Researcher: The target is a thioredoxin family protein from Microbacteriaceae: MATIELLHIAGCPNSELTLVRLQRAVDNAMPSNTLITSTVVDSAETAAQVPFAGSPTILVDGVDLFPTDGRTTDLACRIYHTPNGPAGSPTQQQIEAALAAHG

The starting nanobody, numbered sequentially, is: QVQLVESGGGVVQTGDSLMLSCTVSGHSFSDYTMGWFRQTPRKQREFVAAISSNGRILIYGNSVKGRFTVSRDNAKNMVYLRMNSLKPEDTAVYFCAVGLGLYLGISDAESVAYWGQGTQVTVSS

This is the structural model for those sequences.
């Protein structure tokens, strides 16, 4: 069973939207008993202990679902490149495709 | 309206495990995000854990992640908090909570729609 985790900071307004999209994508692409765990990243020390690449970061089995050039310990919002341009969250379709390619 | 009744609190020793339960009466339990908070004297209620309506999204406060597990049984209208590796700083009154329509937002006590009466957990050193 895959382990799915959303890493986020409290000051990033797109984390709730991303979690909604992630739940929908998991419902469509993963077994029905798949769980999503949310983890707040509240310090540079916490950010250093996980593969955080800005808020939100989606991990599957501890690996960033959308690999980037670098991890960060900065408590900052992340930019995703979507078909509709830069955004603070991937689309549901992007998440579904990434989950399907992962497994 | 909605009634929340916690149970399972008690006095335990450092390192022990304990499971809290919350029975939820009223309509539409399966539509609710459910949460756990705790409160010590002189402090605001601290978010502990939450679980989405279908049980698939789990949210934990940093102080309890890895030690506590939240779960629910929608057929029985129950939500649970399994507490492992208990520490004296876990001593508090634990409250069951209902959030409407939000996942991460339930962690803000002002967003909670309904509260239980609380159950005391005391962890001796």
């Amino acid at each position: 069973m895959a382990t799915i985790e959303l890493l986020h900071i409290a000051g990033c307004p797109n984390s709730e939207l991303t979690l909604v999209r992630l739940q929908r994508a998991v419902d469509n692409a993963m077994p029905s008993n798949t769980l999503i765990t949310s983890t707040v990243v509240d310090s540079a020390e916490t950010a250093a202990q996980v593969p955080f690449a800005g808020s939100p970061t989606i991990l599957v089995d501890g690996v960033d679902l959308f690999p980037t050039d670098g991890r960060t310990t900065d408590l900052a919002c992340r930019i995703y490149h979507t078909p509709n341009g830069p955004a603070g969250s991937p689309t549901q379709q992007q998440i579904e495709a990434a989950l399907a390619a992962h497994g | 309206q909605v009634q929340l009744v916690e149970s399972g609190g008690g006095v335990v020793q450092t390192g022990d495990s304990l499971m809290l339960s919350c029975t939820v009466s009223g309509h539409s339990f399966s539509d609710y995000t459910m949460g756990w908070f705790r409160q010590t004297p002189r402090k605001q209620r601290e978010f502990v854990a939450a679980i989405s309506s279908n049980g698939r999204i789990l949210i934990y406060g940093n102080s309890v992640k890895g030690r506590f597990t939240v779960s629910r049984d929608n057929a029985k209208n129950m939500v649970y908090l399994r507490m492992n590796s208990l520490k004296p700083e876990d001593t508090a009154v634990y409250f069951c909570a209902v959030g409407l329509g939000l996942y991460l937002g339930i962690s803000d006590a002002e967003s909670v729609a309904y509260w239980g009466q609380g159950t005391q957990v005391t962890v001796s050193s």

Modeller: Every structure and binding effect here is computed rather than measured.

Researcher: Is the nanobody with Gly55Ser in CDR2 and Leu102Glu in CDR3 a stronger binder than the starting design?

Modeller: No, it is predicted to be weaker. Position 55 grazes target Leu35 either way, and Glu102 loses leucine's faint touch on target Glu16. Binder Tyr103 also loses its hydrogen bonds to target Glu16 and Gln23 and its packing against Leu19.

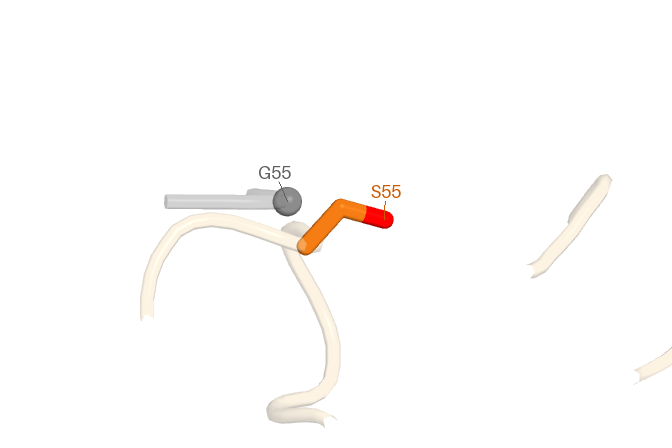
Gly55Ser has no target residue near enough to draw; close-ups show old side chains gray, new ones orange and target residues blue. These views use one predicted model apiece and draw its polar contacts as dashes; the description keeps to bonds found in a majority of the models.

Researcher: How would Met34Leu in CDR1, with Leu102Glu, change engagement?

Modeller: It weakens predicted engagement. Binder position 34 makes no lasting contact, while Glu102 rests against target Glu16, pairing like charges. Binder Tyr103 again loses its bond to target Gln23, and other contacts shift. Neither swap can be blamed alone.

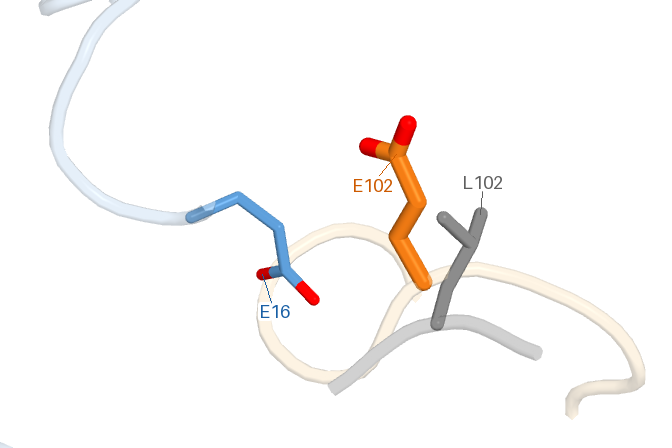
Leu102Glu beside target Glu16.

Researcher: What is your verdict on Arg56Lys in CDR2 with Leu104His in CDR3?

Modeller: A predicted hindrance. Lys56 keeps the salt bridge to target Asp27 but stops packing against Ser32. Leu104 nestles among target His8, Ser15, Glu16 and Leu19, whereas the more polar histidine holds only Glu16. The lost packing may be the cost.

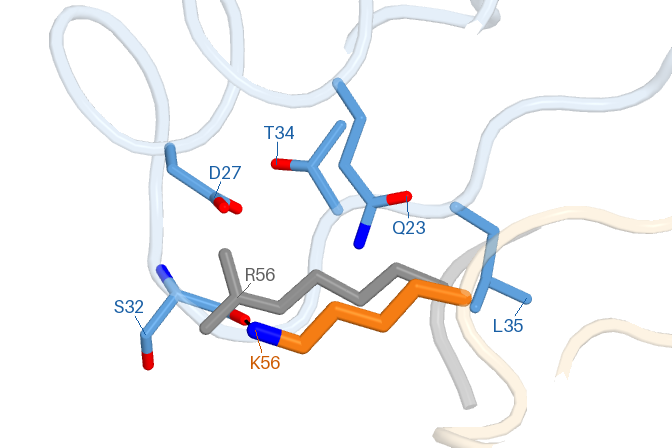
Arg56Lys with target Gln23, Asp27, Ser32 and Leu35.

Researcher: Does Tyr103His with Leu104Ile, both in CDR3, bind more strongly?

Modeller: No, much more weakly in the predictions. Tyr103 lies across target Glu16, Leu19 and Val20 and hydrogen-bonds to Gln23; the smaller histidine has just a bond to Glu16. Ile104 still meets target His8 and Leu19, but no longer lies against Ser15 or Glu16. Both probably cover this helix less well.

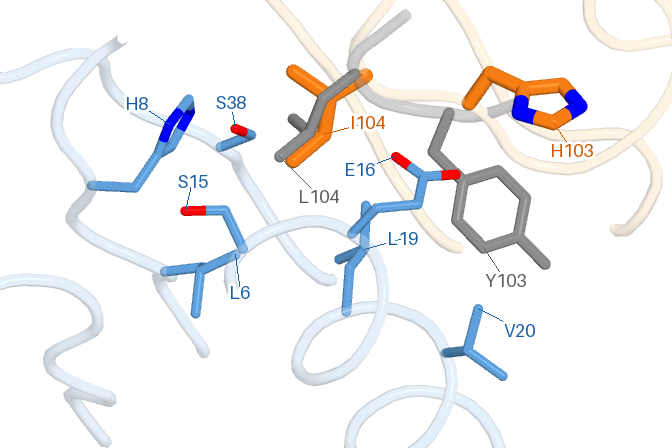
Tyr103His and Leu104Ile with target His8, Ser15, Glu16, Leu19 and Val20.

Researcher: What do Thr33Ile in CDR1, Gly55Ser and Leu102Pro do to engagement?

Modeller: They strengthen it in the model, and this mutant becomes the working design. Pro102 settles against target Glu16, which leucine only brushed, and its ring may steady CDR3. Ile33 makes no lasting contact, Ser55 still grazes target Leu35, and binder Asn62 loses a bond to target Asp42. No swap can take sole credit.

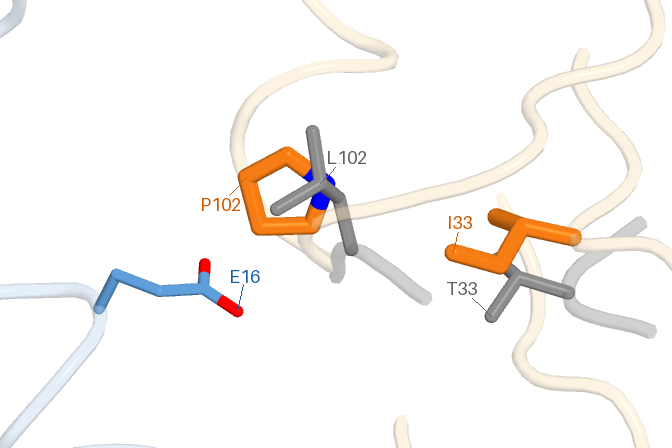
Leu102Pro and Thr33Ile, with target Glu16.

Researcher: Are Asn54Thr and Ile57Asp in CDR2 a help or a hindrance?

Modeller: A large predicted hindrance, with no reliable bound arrangement. In the working design, Asn54 only skims target Gln23, but Ile57 leans on target Leu19. Putting a charge against that hydrophobic side chain is plausibly costly.

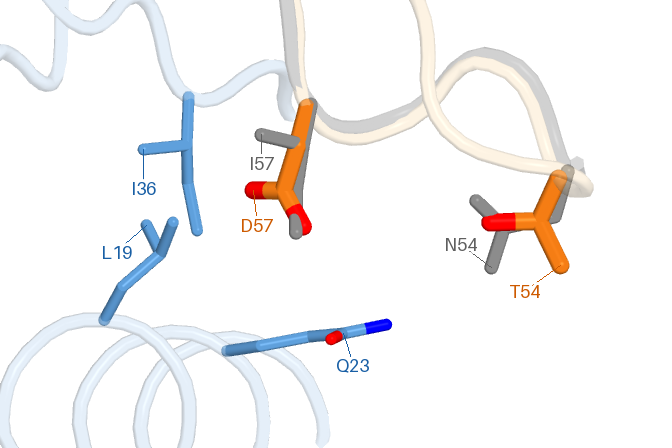
Ile57Asp and Asn54Thr laid onto the earlier pose, with target Leu19, Gln23 and Ile36.

Researcher: Is the mutant with Pro102Glu and Ser107Thr in CDR3 stronger than the working design?

Modeller: Yes, it is predicted to be stronger, and both swaps carry forward. Glu102 lies against target Glu16 as proline did, despite the like charge. Thr107 just reaches target Val40, where serine had no stable contact. These contacts don't explain the gain, and since Glu102 also appears in two weaker mutants, its companions may matter.

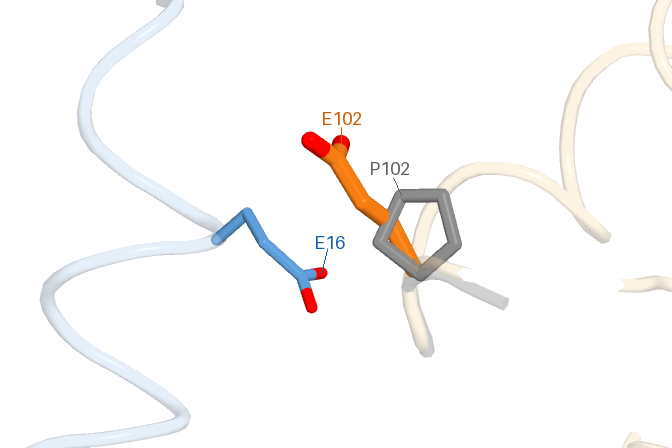
Pro102Glu beside target Glu16.

Researcher: How would Leu58Phe in CDR2, with Tyr103Arg, affect engagement?

Modeller: It is expected to weaken it. Phe58 keeps the backbone bonds to target Ile36 and Ser38 and adds contact with Leu35. Arg103 gains a salt bridge to target Glu16 but gives up packing against Glu16 and Val20, while binder Ile57 leaves target Gln23. The new charge pair apparently doesn't make up for the losses.

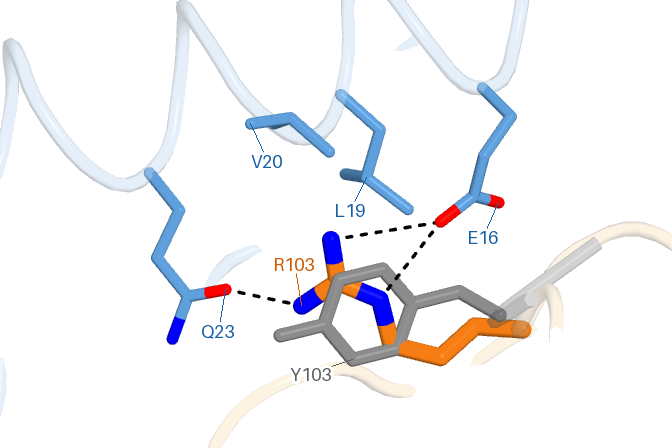
Tyr103Arg with target Glu16, Leu19, Val20 and Gln23.

Researcher: How do you judge Arg56Asp, Leu58Thr and Tyr103Ala?

Modeller: As a major hindrance in the predictions, leaving no trustworthy complex. Asp56 would replace the salt bridge to target Asp27 with like charges, and Ala103 removes the ring covering the target helix. Thr58 alters a residue paired with the target's strand, so there are several possible causes.

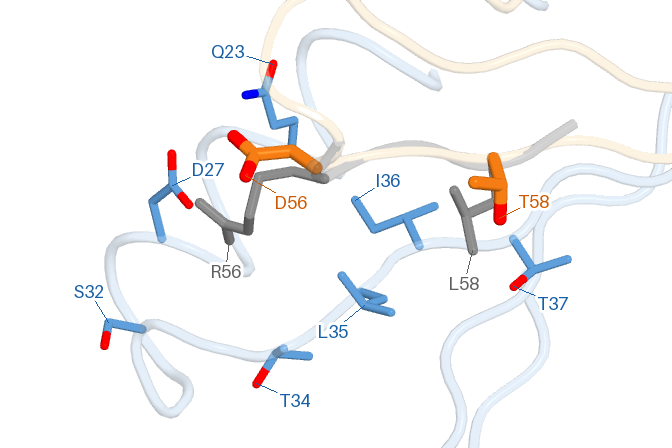
Arg56Asp and Leu58Thr laid onto the earlier pose, with target Asp27, Leu35, Ile36 and Thr37.

Researcher: Does Arg56Pro with Leu58Val give a stronger binder?

Modeller: No, it is predicted to be far weaker, and its placement is uncertain. Arg56 and Leu58 both bond backbone to backbone with the target strand at Ile36. Proline lacks an amide hydrogen and a charge, so it could upset that pairing as well as forfeiting the bridge to target Asp27.

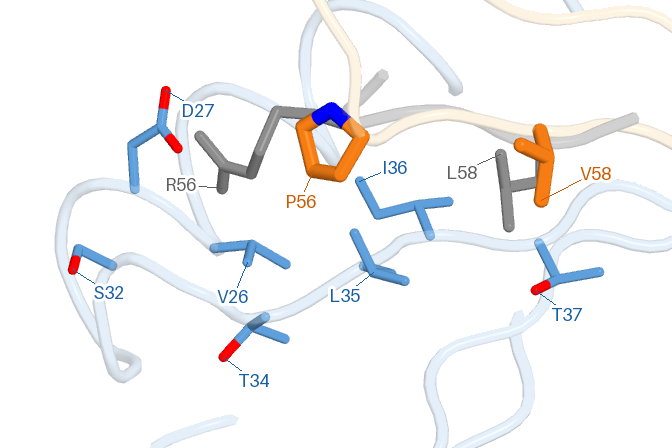
Arg56Pro and Leu58Val laid onto the earlier pose, with target Val26, Asp27, Ile36 and Thr37.

Researcher: What happens to engagement with Ile59Thr in CDR2 and Tyr103Gly?

Modeller: It weakens sharply in the model. Thr59 keeps isoleucine's contact with target Ser38 and adds a hydrogen bond to it, but Gly103 merely skims target Glu16 and Leu19. Losing the tyrosine's broad surface probably outweighs the added bond.

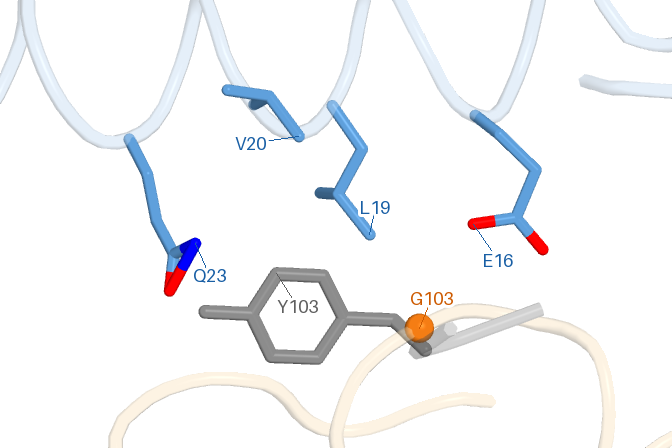
Tyr103Gly with target Glu16, Leu19, Val20 and Gln23.

Researcher: Would Ser55Asp, Glu102Tyr and Tyr103Trp help or hinder?

Modeller: They are predicted to hinder greatly. Asp55 still brushes target Leu35, and Tyr102 meets target Glu16 without the like charge. Trp103 covers target Leu19, Val20 and Gln23, but loses tyrosine's bond to Gln23 and its packing against Glu16. That suggests a large ring alone is not enough, though the swap isn't isolated.

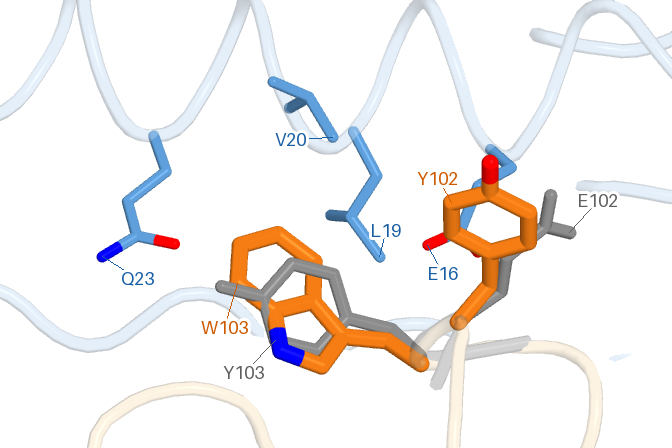
Tyr103Trp and Glu102Tyr with target Glu16, Leu19, Val20 and Gln23.

Researcher: Is Ile57Leu with Leu104Met stronger than the working design?

Modeller: No, its computed binding is far weaker. Leu57 stays on target Leu19 and trades Gln23 for Ile36. Met104 keeps leucine's contacts and adds packing against target Glu16. The contacts don't account for so large a drop.

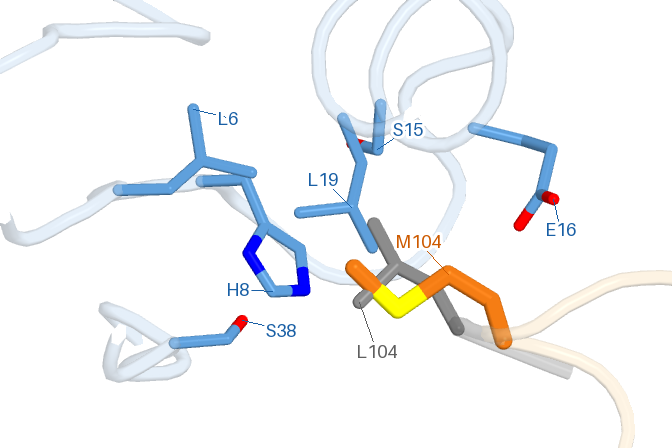
Leu104Met with target His8, Ser15, Glu16 and Leu19.

Researcher: How would Tyr103Trp, Leu104Phe and Thr107Val change engagement?

Modeller: They greatly weaken predicted engagement, and no dependable binding mode emerges. Thr107 hardly reaches target Val40, but Tyr103 and Leu104 both fit against target Leu19 and its neighbours. Two bulkier side chains there may crowd the helix.

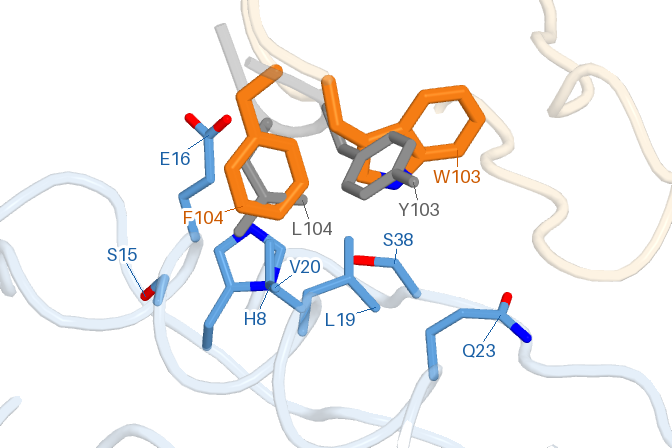
Leu104Phe and Tyr103Trp with target His8, Ser15, Glu16, Leu19, Val20 and Gln23.

Researcher: What is your verdict on Arg56Tyr, Ile57Arg and Thr107Tyr?

Modeller: A severe predicted hindrance, without a credible docked position. Tyr56 cannot form the salt bridge to target Asp27, and Arg57 brings a long, charged side chain to where isoleucine meets target Leu19. Tyr107 adds bulk near target Val40. Any of these could contribute.

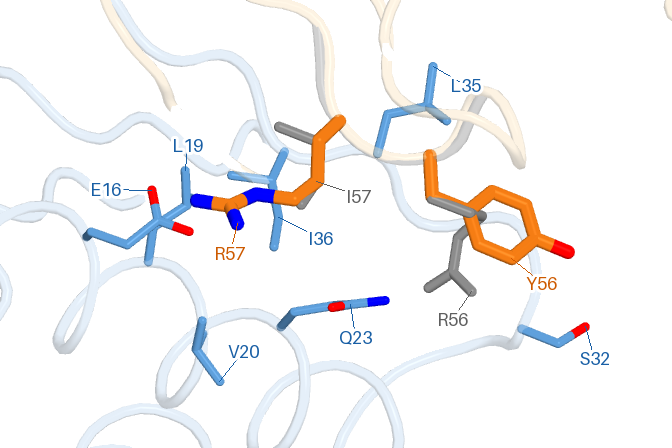
Arg56Tyr and Ile57Arg laid onto the earlier pose, with target Leu19, Gln23, Ser32 and Ile36.

Researcher: Does Leu58Ser with Ile59Leu bind more strongly?

Modeller: No, far more weakly by prediction, with the complex left in doubt. Leu58 pairs with target Ile36 and Ser38 through its backbone, and Ile59 rests on Ser38. Serine could make the same backbone bonds, but these swaps may support the strand's shape less well.

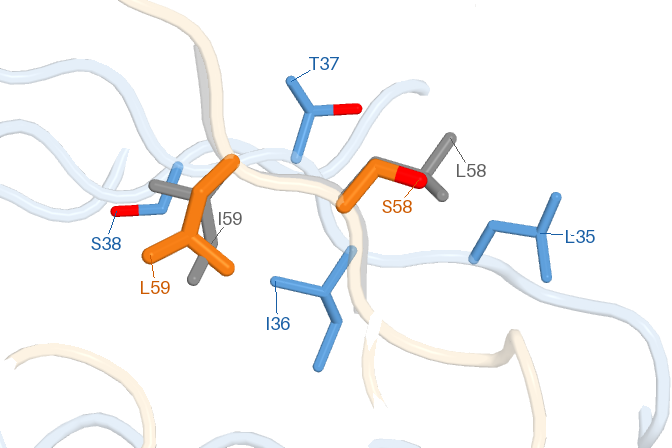
Leu58Ser and Ile59Leu with target Leu35, Ile36, Thr37 and Ser38.

Researcher: What do Leu58Thr, Glu102Tyr and Leu104Asn do to engagement?

Modeller: They cut modelled engagement sharply, and the binder has no convincing placement. Asn104 puts a polar amide where leucine fits against target His8, Ser15 and Leu19, a likely mismatch. Thr58 at the strand pairing and Tyr102 beside target Glu16 may share the blame.

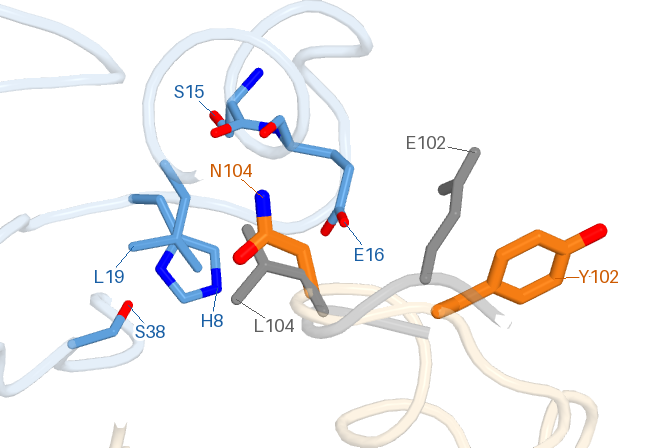
Leu104Asn and Glu102Tyr laid onto the earlier pose, with target His8, Ser15, Glu16 and Leu19.

Researcher: Is Arg56Ile with Tyr103Trp a help, a hindrance or neither?

Modeller: A large predicted hindrance, again with no reliable complex. Ile56 removes the charge facing target Asp27, and Trp103 lacks tyrosine's hydroxyl, the likely partner of target Gln23. The mutant may therefore lose polar anchors in both loops.

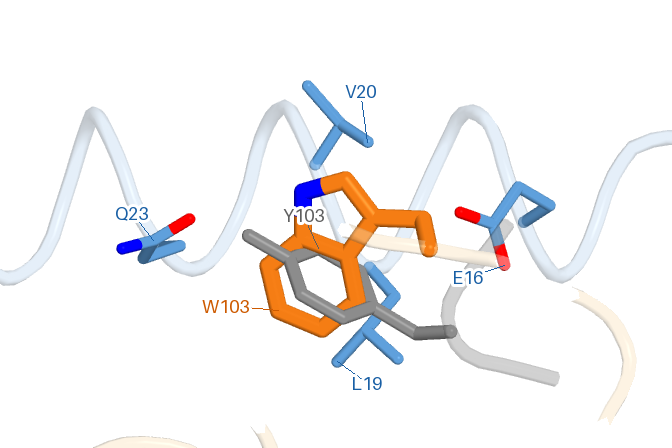
Tyr103Trp laid onto the earlier pose, with target Glu16, Leu19, Val20 and Gln23.

Researcher: Which design is best overall?

Modeller: The working design, with Thr33Ile, Gly55Ser, Leu102Glu and Ser107Thr relative to the start. Its interface is confidently modelled, and it is predicted to bind far better than the starting nanobody.

Its sequence is: QVQLVESGGGVVQTGDSLMLSCTVSGHSFSDYIMGWFRQTPRKQREFVAAISSNSRILIYGNSVKGRFTVSRDNAKNMVYLRMNSLKPEDTAVYFCAVGLGEYLGITDAESVAYWGQGTQVTVSS

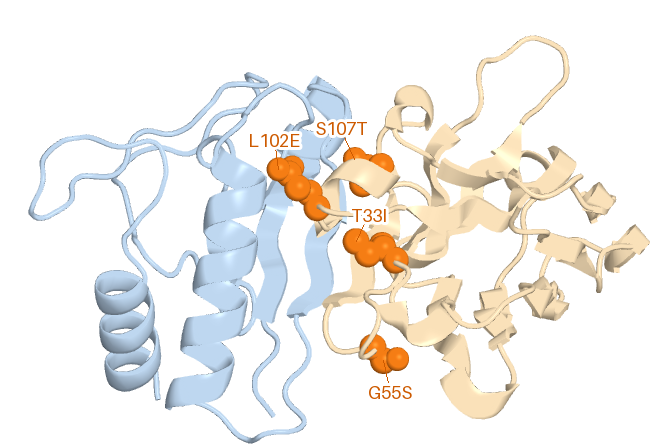
The final complex, target pale blue and binder pale orange, with side chains that differ from the start as orange spheres.

Researcher: What does this target want from a binder?

Modeller: The predictions favor a binder that pairs with the target's strand and covers the neighbouring helix. Binder Arg56, Leu58 and framework Tyr60 make backbone bonds along target Ile36, Ser38 and Val40, with Ile59 against Ser38. Positive side chains suit the acidic flanks: binder Arg56 meets target Asp27, and Lys65 meets target Glu5. Framework Phe47 and Asn62 add contacts with target Val40 and Thr46, respectively.

Around target Leu19, the predictions favor closely fitting hydrophobic side chains at binder Ile57 and Leu104, and a tyrosine at 103 that both covers the helix and bonds to target Gln23. The gains come with swaps at the margins, at binder positions 33, 55, 102 and 107.

Although swaps always come in groups, the predictions argue against removing the positive charge at binder position 56, placing charged or polar residues at 57 or 104, or disturbing the strand at 58 and 59. Every mutant that replaces Tyr103 or Leu104 fares worse, even with a similar side chain.